Researcher: How does a binder cover exposed aromatic loops while also satisfying the lysines and arginines of a helix beside them? That is the problem at this site on a bacterial DUF1499 domain-containing protein.

The target is: MKRMTPEEASTYLGIQHDGGLSPCPEMPNAVCSYFPKDQRHFLEPISFEGTEDSAKERLKAIAASLSGTSLVSEDGPYLHFEFQTFFFKAIDDVEFLIDEEKQMIHFRSASREGYWDMGKNSRRMKKIKDLFQSIQV

The starting nanobody is: QVQLQESGGGLVQAGGSLRLSCAASAALANSDNMGWYRQAPGKERAAAAAASRGGGTIAADSVKGRFTISRDNAKNTVYLQMNSLKPEDTAVYYCAAESPDNDGYGYWGQGTQVTVSS

The two are predicted to dock like this:
Amino acid sequence: MKRMTPEEASTYLGIQHDGGLSPCPEMPNAVCSYFPKDQRHFLEPISFEGTEDSAKERLKAIAASLSGTSLVSEDGPYLHFEFQTFFFKAIDDVEFLIDEEKQMIHFRSASREGYWDMGKNSRRMKKIKDLFQSIQV
Amino acid sequence: QVQLQESGGGLVQAGGSLRLSCAASAALANSDNMGWYRQAPGKERAAAAAASRGGGTIAADSVKGRFTISRDNAKNTVYLQMNSLKPEDTAVYYCAAESPDNDGYGYWGQGTQVTVSS
Repeated sequence: MKRMTPEEASTYLGIQHDGGLSPCPEMPNAVCSYFPKDQRHFLEPISFEGTEDSAKERLKAIAASLSGTSLVSEDGPYLHFEFQTFFFKAIDDVEFLIDEEKQMIHFRSASREGYWDMGKNSRRMKKIKDLFQSIQV
Repeated sequence: QVQLQESGGGLVQAGGSLRLSCAASAALANSDNMGWYRQAPGKERAAAAAASRGGGTIAADSVKGRFTISRDNAKNTVYLQMNSLKPEDTAVYYCAAESPDNDGYGYWGQGTQVTVSS
């Protein structure tokens, strides 16, 4: 199974022509919510109540509370963060796509390099999901 | 309290072996990744090898096949078996552990000197 280069991985970022996020790579280095049939990488999207803007601001606040994060781009319902890990200084791309109509946040969290992320993308996304949902007023 | 305590460094001839140990305090028991960095004279500190709580390992290309990392979760200890040592492996070796709460942050030990004579 061939590893992607950082340049190849970057071509999968952003809102795709169908309005959604890209599938996960074949390697065990990513999680995504947009493709439930991909059981190896699938995690449920984040449910929310509120507006697209309020969901975006909460996600930004959560990301800012975590070390090694940078907001790379924001475009309407779309957010892209880079997360840098402690060991080997690997970069993971964490993308969110907010669906205000369905009150769901889709995501894709994938490493730019390597074959195996040692479970980091899954653990990070579960932590973000827990933090997002723990603040209910 | 967070603590990492290295041991096992020393002087060895090229081709020889050493085994490093690093005992972690209870505050680091749930750390996802622990491992080793090294800093050679005049160089920046670089990652050498890491082991996950689940048993997976990863190593830098420069040491693959020569260094073996292992982890004993019950003892909160990570080991680095270094074989076929070269003068280029001379460095201060630092134990490191990811923060249990944030994988972008980590902790360092005091370091142990490894010197490989030609």

Modeller: Every structure and binding outcome here comes from computation, not experiment. Numbering runs sequentially along each chain, with no antibody scheme. Substituted residues are the binder's, and the partners they touch are the target's. Each trial is compared with the reference, the best design so far. The starting design has no dependable pose, so its contacts are unknown.

Researcher: If A96→T and D101→Y went into CDR3, would the complex be more or less stable?

Modeller: About equally stable, as predicted. The pose stays uncertain, so there are no contacts to interpret, and the reference stands.

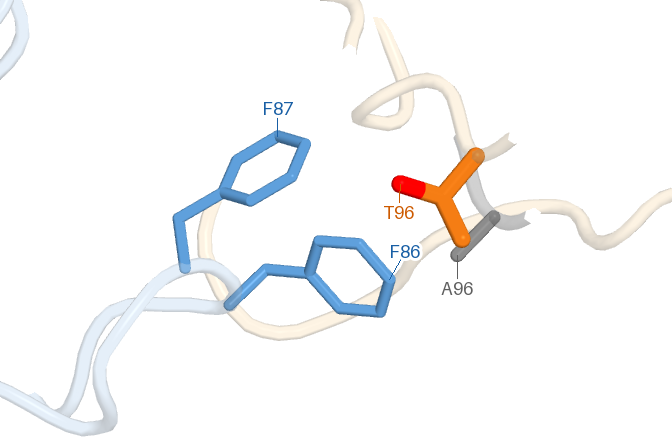
A96→T near target F86 and F87; close-ups show old side chains gray, new ones orange and target residues blue. In every panel, a dashed line is a polar contact in that particular model; the text follows the consensus of the predictions, so the two can differ.

Researcher: Verdict on G56→V in CDR2 with E98→W in CDR3?

Modeller: Predicted to be detrimental. Both add hydrophobic bulk, but without a reliable pose the cause is unclear.

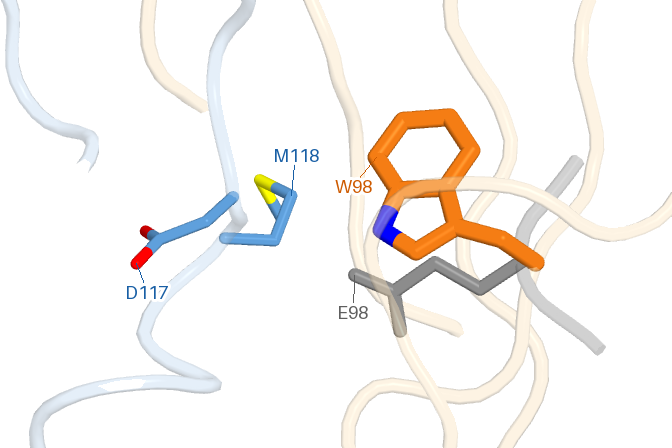
E98→W with target D117 and M118.

Researcher: Rate D103→G with Y105→N, both in CDR3.

Modeller: Neutral, most likely, in the model. G103 grazes target F86 and K120, and N105 rests on S67, but the pair is not carried forward.

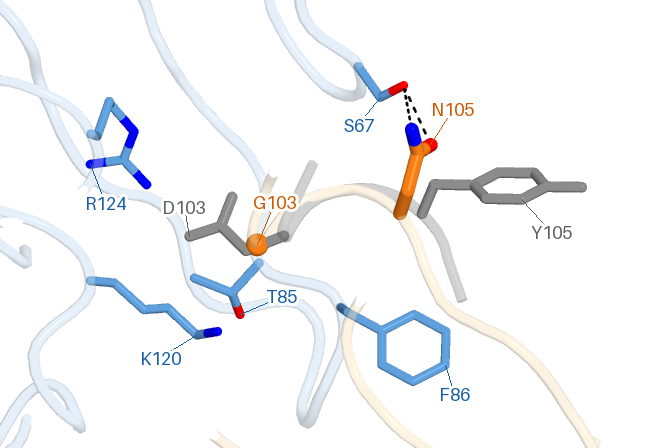
D103→G and Y105→N with target S67, F86 and K120.

Researcher: Suppose I introduce N102→D alone in CDR3. What happens to binding?

Modeller: Predicted binding increases, and this becomes the reference. A pose emerges with D102 against target L66 and S67, hydrogen bonding to the serine's side chain and backbone. A carboxylate is a stronger acceptor than an amide, which may help anchor the loop.

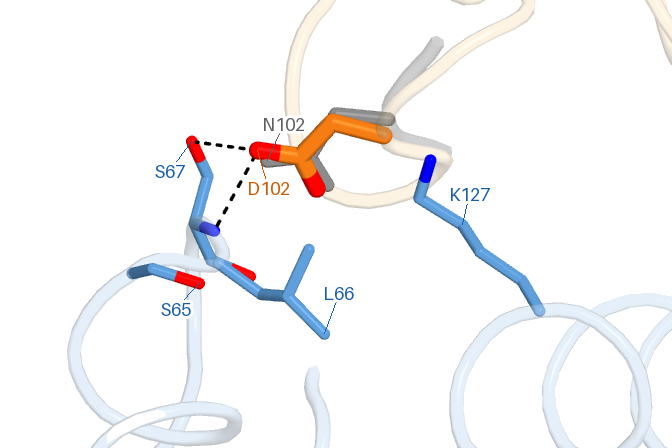
N102→D with target L66, S67 and K127.

Researcher: D32 in CDR1 forms a salt bridge with target R123, and A97 in CDR3 brushes F86 and F87. Give me a call on D32→Y with A97→K: keep, cut or indifferent?

Modeller: Cut; predicted binding worsens sharply, and the pose becomes unreliable. Lysine may fit poorly beside the phenylalanines, or tyrosine may crowd R123.

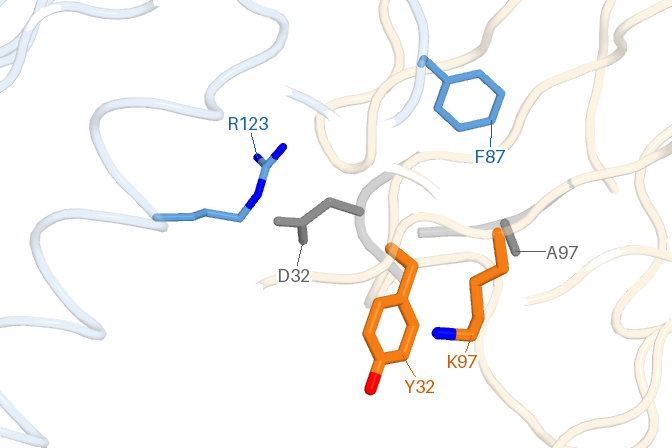
D32→Y and A97→K superimposed near target F87 and R123.

Researcher: A51 in CDR2 has no steady contact, while D102 holds target S67. Would A51→Y with D102→Q make binding worse or better?

Modeller: Much worse, by prediction, with no settled pose. Glutamine is longer and uncharged, so it may miss the serine, though the tyrosine could also be responsible.

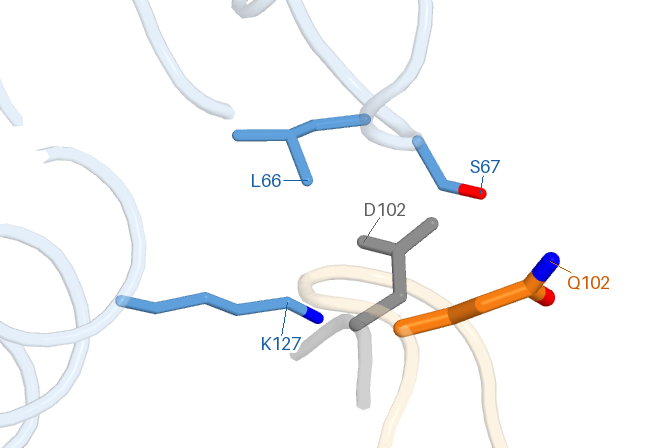
D102→Q with target L66, S67 and K127.

Researcher: N33 in CDR1 lies on target F87, and G104 in CDR3 skims S67, Q84 and F86. With N33→F and G104→E, is the complex more or less stable?

Modeller: Less stable, as modelled, and the pose is in doubt. Either larger side chain might lack room. The reference stays.

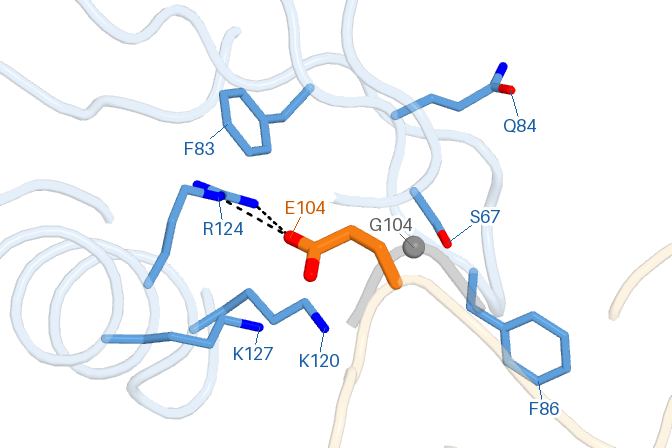
G104→E with target S67, Q84 and F86.

Researcher: D32 pairs with target R123. D103 pairs with R124, touches K120 and makes a backbone hydrogen bond with F86. Verdict on D32→N with D103→E?

Modeller: Predicted to be beneficial, so both enter the reference. N32 still lies against R123, without the salt bridge. E103 now bridges to K127, contacts L66 and bonds backbone to backbone with S67. Binder N33 gains target M118, while D102 loses its bonds to S67. The interface rearranges, so neither substitution can take sole credit.

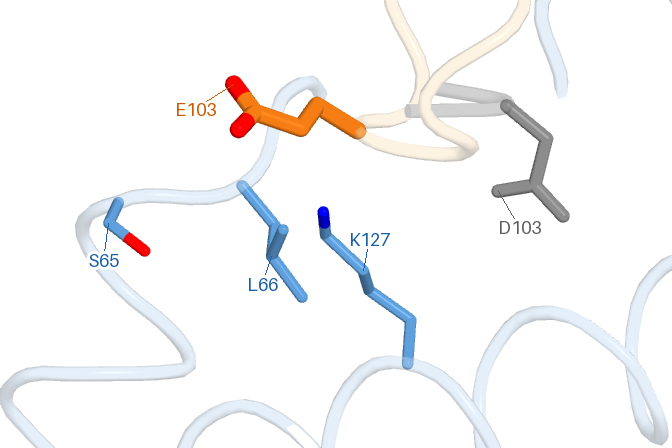
D103→E with target S65, L66 and K127.

Researcher: N33 now touches target F87 and M118, hydrogen bonding to the latter's backbone. Y105 just reaches S67 and F86. Rate N33→L with Y105→A.

Modeller: Beneficial, most likely, in the model, and both are carried forward. L33 gives up the hydrogen bond but nestles against F87, F88 and M118, while A105 stays peripheral. Binder D102 regains its bonds to S67, though Y37 loses its hold on F86. Leucine plausibly suits this greasy patch, but removing the tyrosine may also matter.

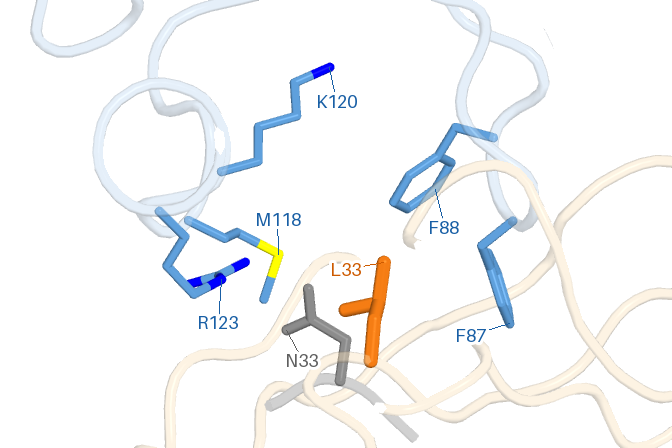
N33→L with target F87, F88 and M118.

Researcher: M34 in CDR1 grazes target F87, and I58 in CDR2 sits on F88 and M118. What happens to binding with M34→L and I58→A?

Modeller: Predicted binding decreases, so the reference is unchanged. L34 remains marginal, and A58 keeps F88 but loses M118. That loss could contribute, but so could the change at 34.

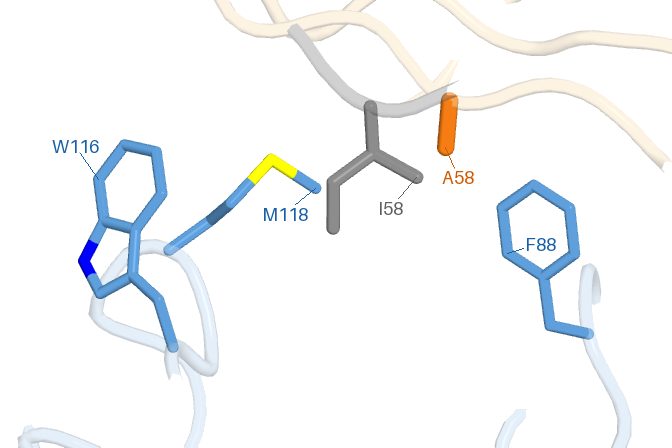
I58→A with target F88, W116 and M118.

Researcher: A96 fits against target F86 and F87, and A105 lightly touches S67 and F86. Keep, cut or indifferent on A96→F with A105→L?

Modeller: Cut; predicted binding is far worse. F96 retains only F87, and L105 gains nothing. Binder L33 and A50 lose target F87, and binder E103 ends up near the like charge of target D92. The added bulk seems to disturb the fit around the aromatic loop.

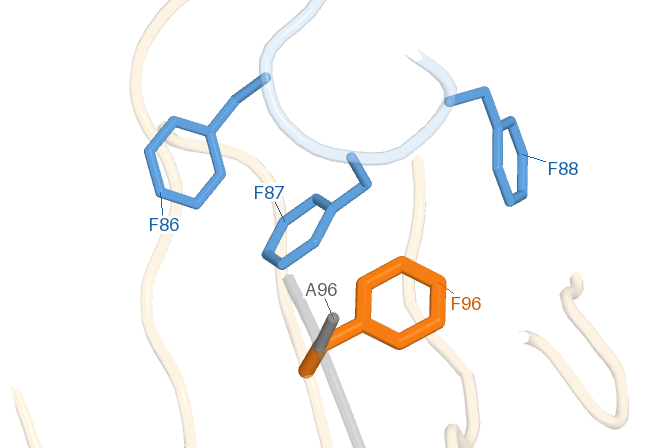
A96→F with target F86, F87 and F88.

Researcher: G104 skims target S67, Q84, T85 and F86, and G106 skims F86. Would G104→E with G106→L be worse or better?

Modeller: Much worse, as computed, with no trustworthy pose. These glycines may let CDR3 bend and approach closely where side chains would get in the way.

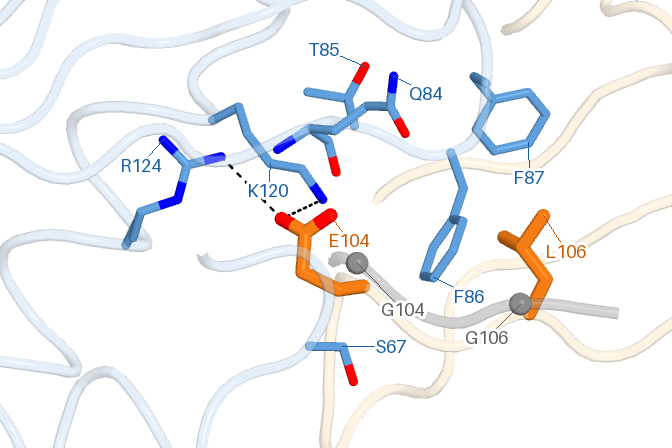
G104→E and G106→L with target S67, Q84, T85 and F86.

Researcher: The backbone of D101 hydrogen bonds to target K127. With D101→W and G106→S, the latter again beside F86, is the complex more or less stable?

Modeller: Far less stable in the prediction, and the pose is unresolved. This is another setback involving G106, although losing an acid near the basic helix could also explain it.

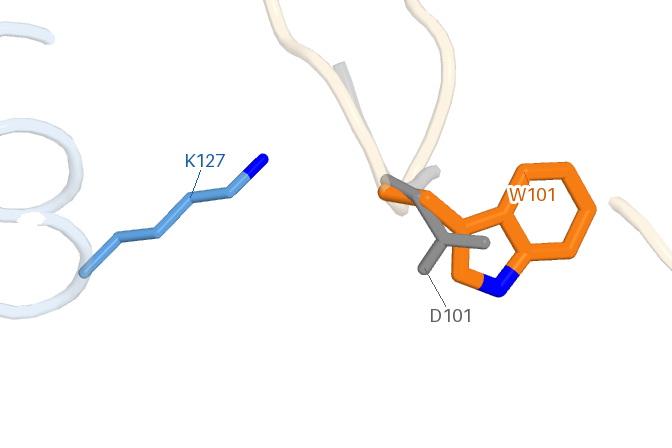
D101→W with target K127.

Researcher: I58 still sits on target F88 and M118, and G104 beside S67 and Q84 through F86. Verdict on I58→Y with G104→Q?

Modeller: Predicted to be detrimental. Y58 keeps only F88, while Q104 presses against S67, F83 and Q84. Binder E103 loses its F86 backbone bond and R124 salt bridge, and both it and binder E98 pair with target K120. A side chain at 104 may displace the loop, so new contacts need not mean a better fit.

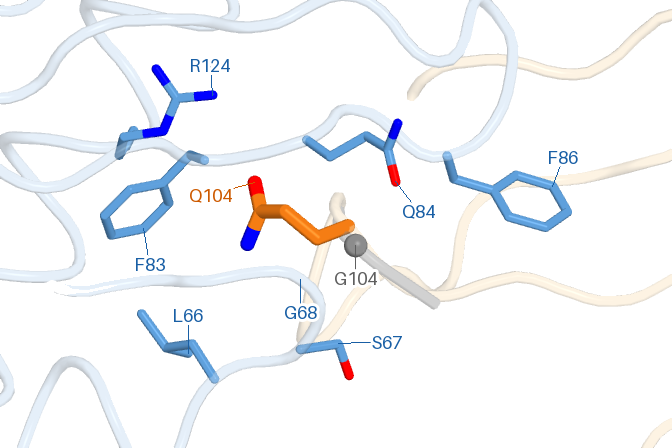
G104→Q with target S67, F83, Q84 and R124.

Researcher: G35 in CDR1 brushes target F87, and G56 brushes W116 and M118. Rate G35→F with G56→K.

Modeller: Very harmful, most likely; the model finds no convincing pose. A ring at 35 may take the space F87 needs, though the lysine's part is unknown.

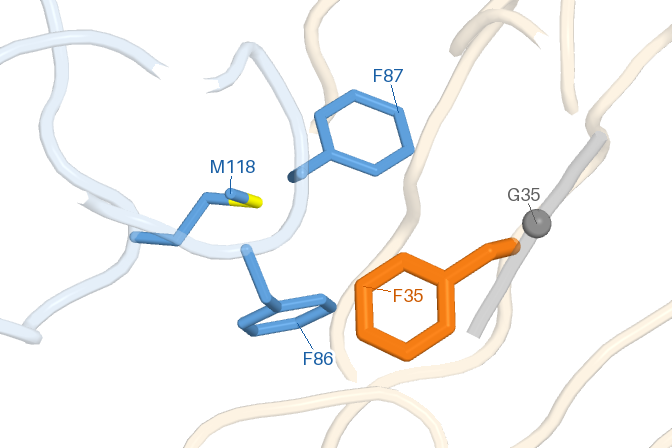
G35→F with target F86, F87 and M118.

Researcher: S99 in CDR3 has no steady contact. What happens if I combine S99→D with I58→A, again beside target F88 and M118?

Modeller: Predicted binding increases, giving a new reference. A58 only grazes those residues, D99 makes no lasting contact, and binder D101 loses its bond to K127, so contacts don't explain the gain. Since I58→A fared worse alongside M34→L, the accompanying substitution matters. D99 might favor the basic helix from a distance or shape CDR3.

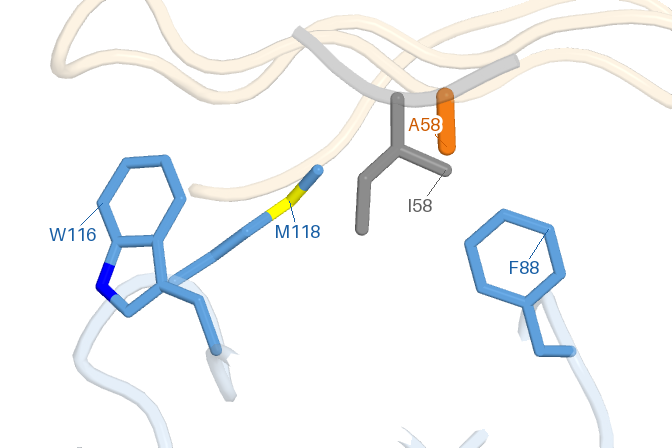
I58→A with target F88, W116 and M118.

Researcher: In this reference, E103 lies against target R124, forms a salt bridge with it and bonds to the F86 backbone. Keep, cut or indifferent on E103→D alone?

Modeller: Cut; predicted binding worsens. D103 preserves the salt bridge and backbone bond, but rests on K120 instead of R124. The charge is unchanged, so glutamate's extra methylene probably gives a better reach and fit.

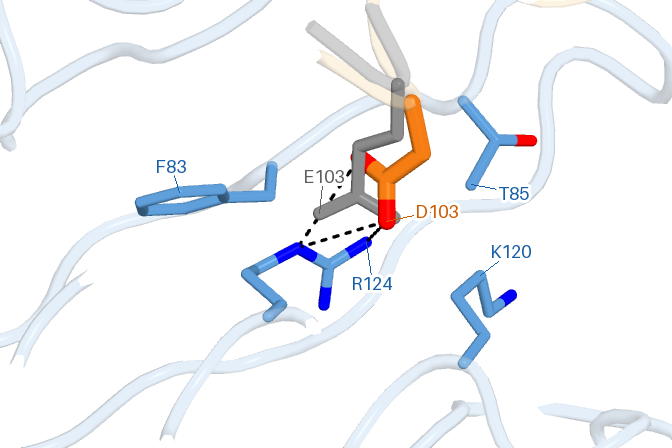
E103→D with target K120 and R124.

Researcher: G35 borders target F87, and D102 touches L66 and hydrogen bonds to S67. Would G35→F with D102→S be worse or better?

Modeller: Much worse, by prediction, with the pose uncertain. Crowding F87 and weakening the S67 anchor are both plausible causes. The reference stays.

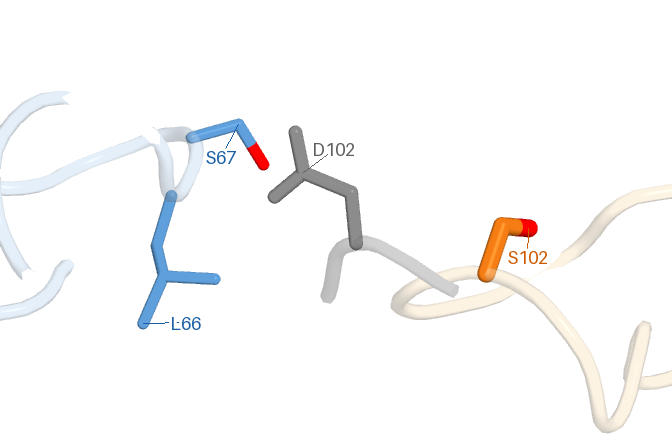
D102→S with target L66 and S67.

Researcher: Which design comes out best overall?

Modeller: The one carrying D32→N, N33→L, I58→A, S99→D, N102→D, D103→E and Y105→A. It is predicted to bind far better than the start, with a confidently modelled interface.

Its sequence is: QVQLQESGGGLVQAGGSLRLSCAASAALANSNLMGWYRQAPGKERAAAAAASRGGGTAAADSVKGRFTISRDNAKNTVYLQMNSLKPEDTAVYYCAAEDPDDEGAGYWGQGTQVTVSS

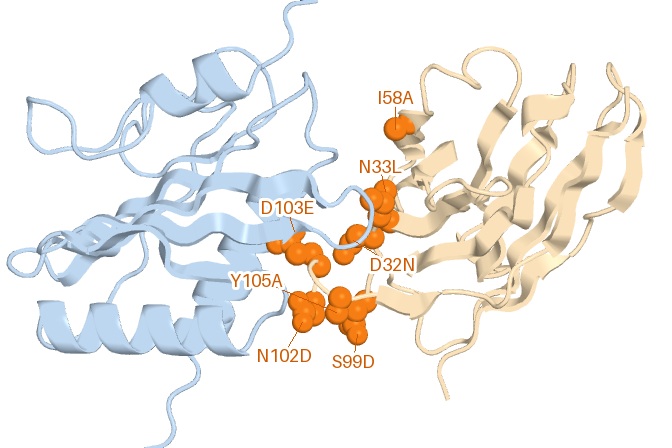
The final complex, with the target pale blue, the binder pale orange and changed side chains as orange spheres.

Researcher: So what does this target want from a binder?

Modeller: The predictions favor a close-fitting hydrophobic cradle for target F86, F87 and F88. Binder L33, A50 and A96 supply it, along with framework A47, W108 and Y37, which also hydrogen bonds to the F87 backbone. At the edge, binder N32 meets target R123 without needing a charge, and binder S52 meets target M118.

They also favor well-placed acids in CDR3: aspartate at 102 to hydrogen bond with target S67, and the longer glutamate at 103 to pair with target R124 while its backbone bonds to F86. These preferences have the firmest support, since each was isolated by a single substitution.

They disfavor replacing binder glycines 35, 104 and 106, or putting large side chains at 96 and 97, although that evidence comes from paired substitutions. The aromatic loop appears to need room to settle in, with the neighboring acids holding it in place.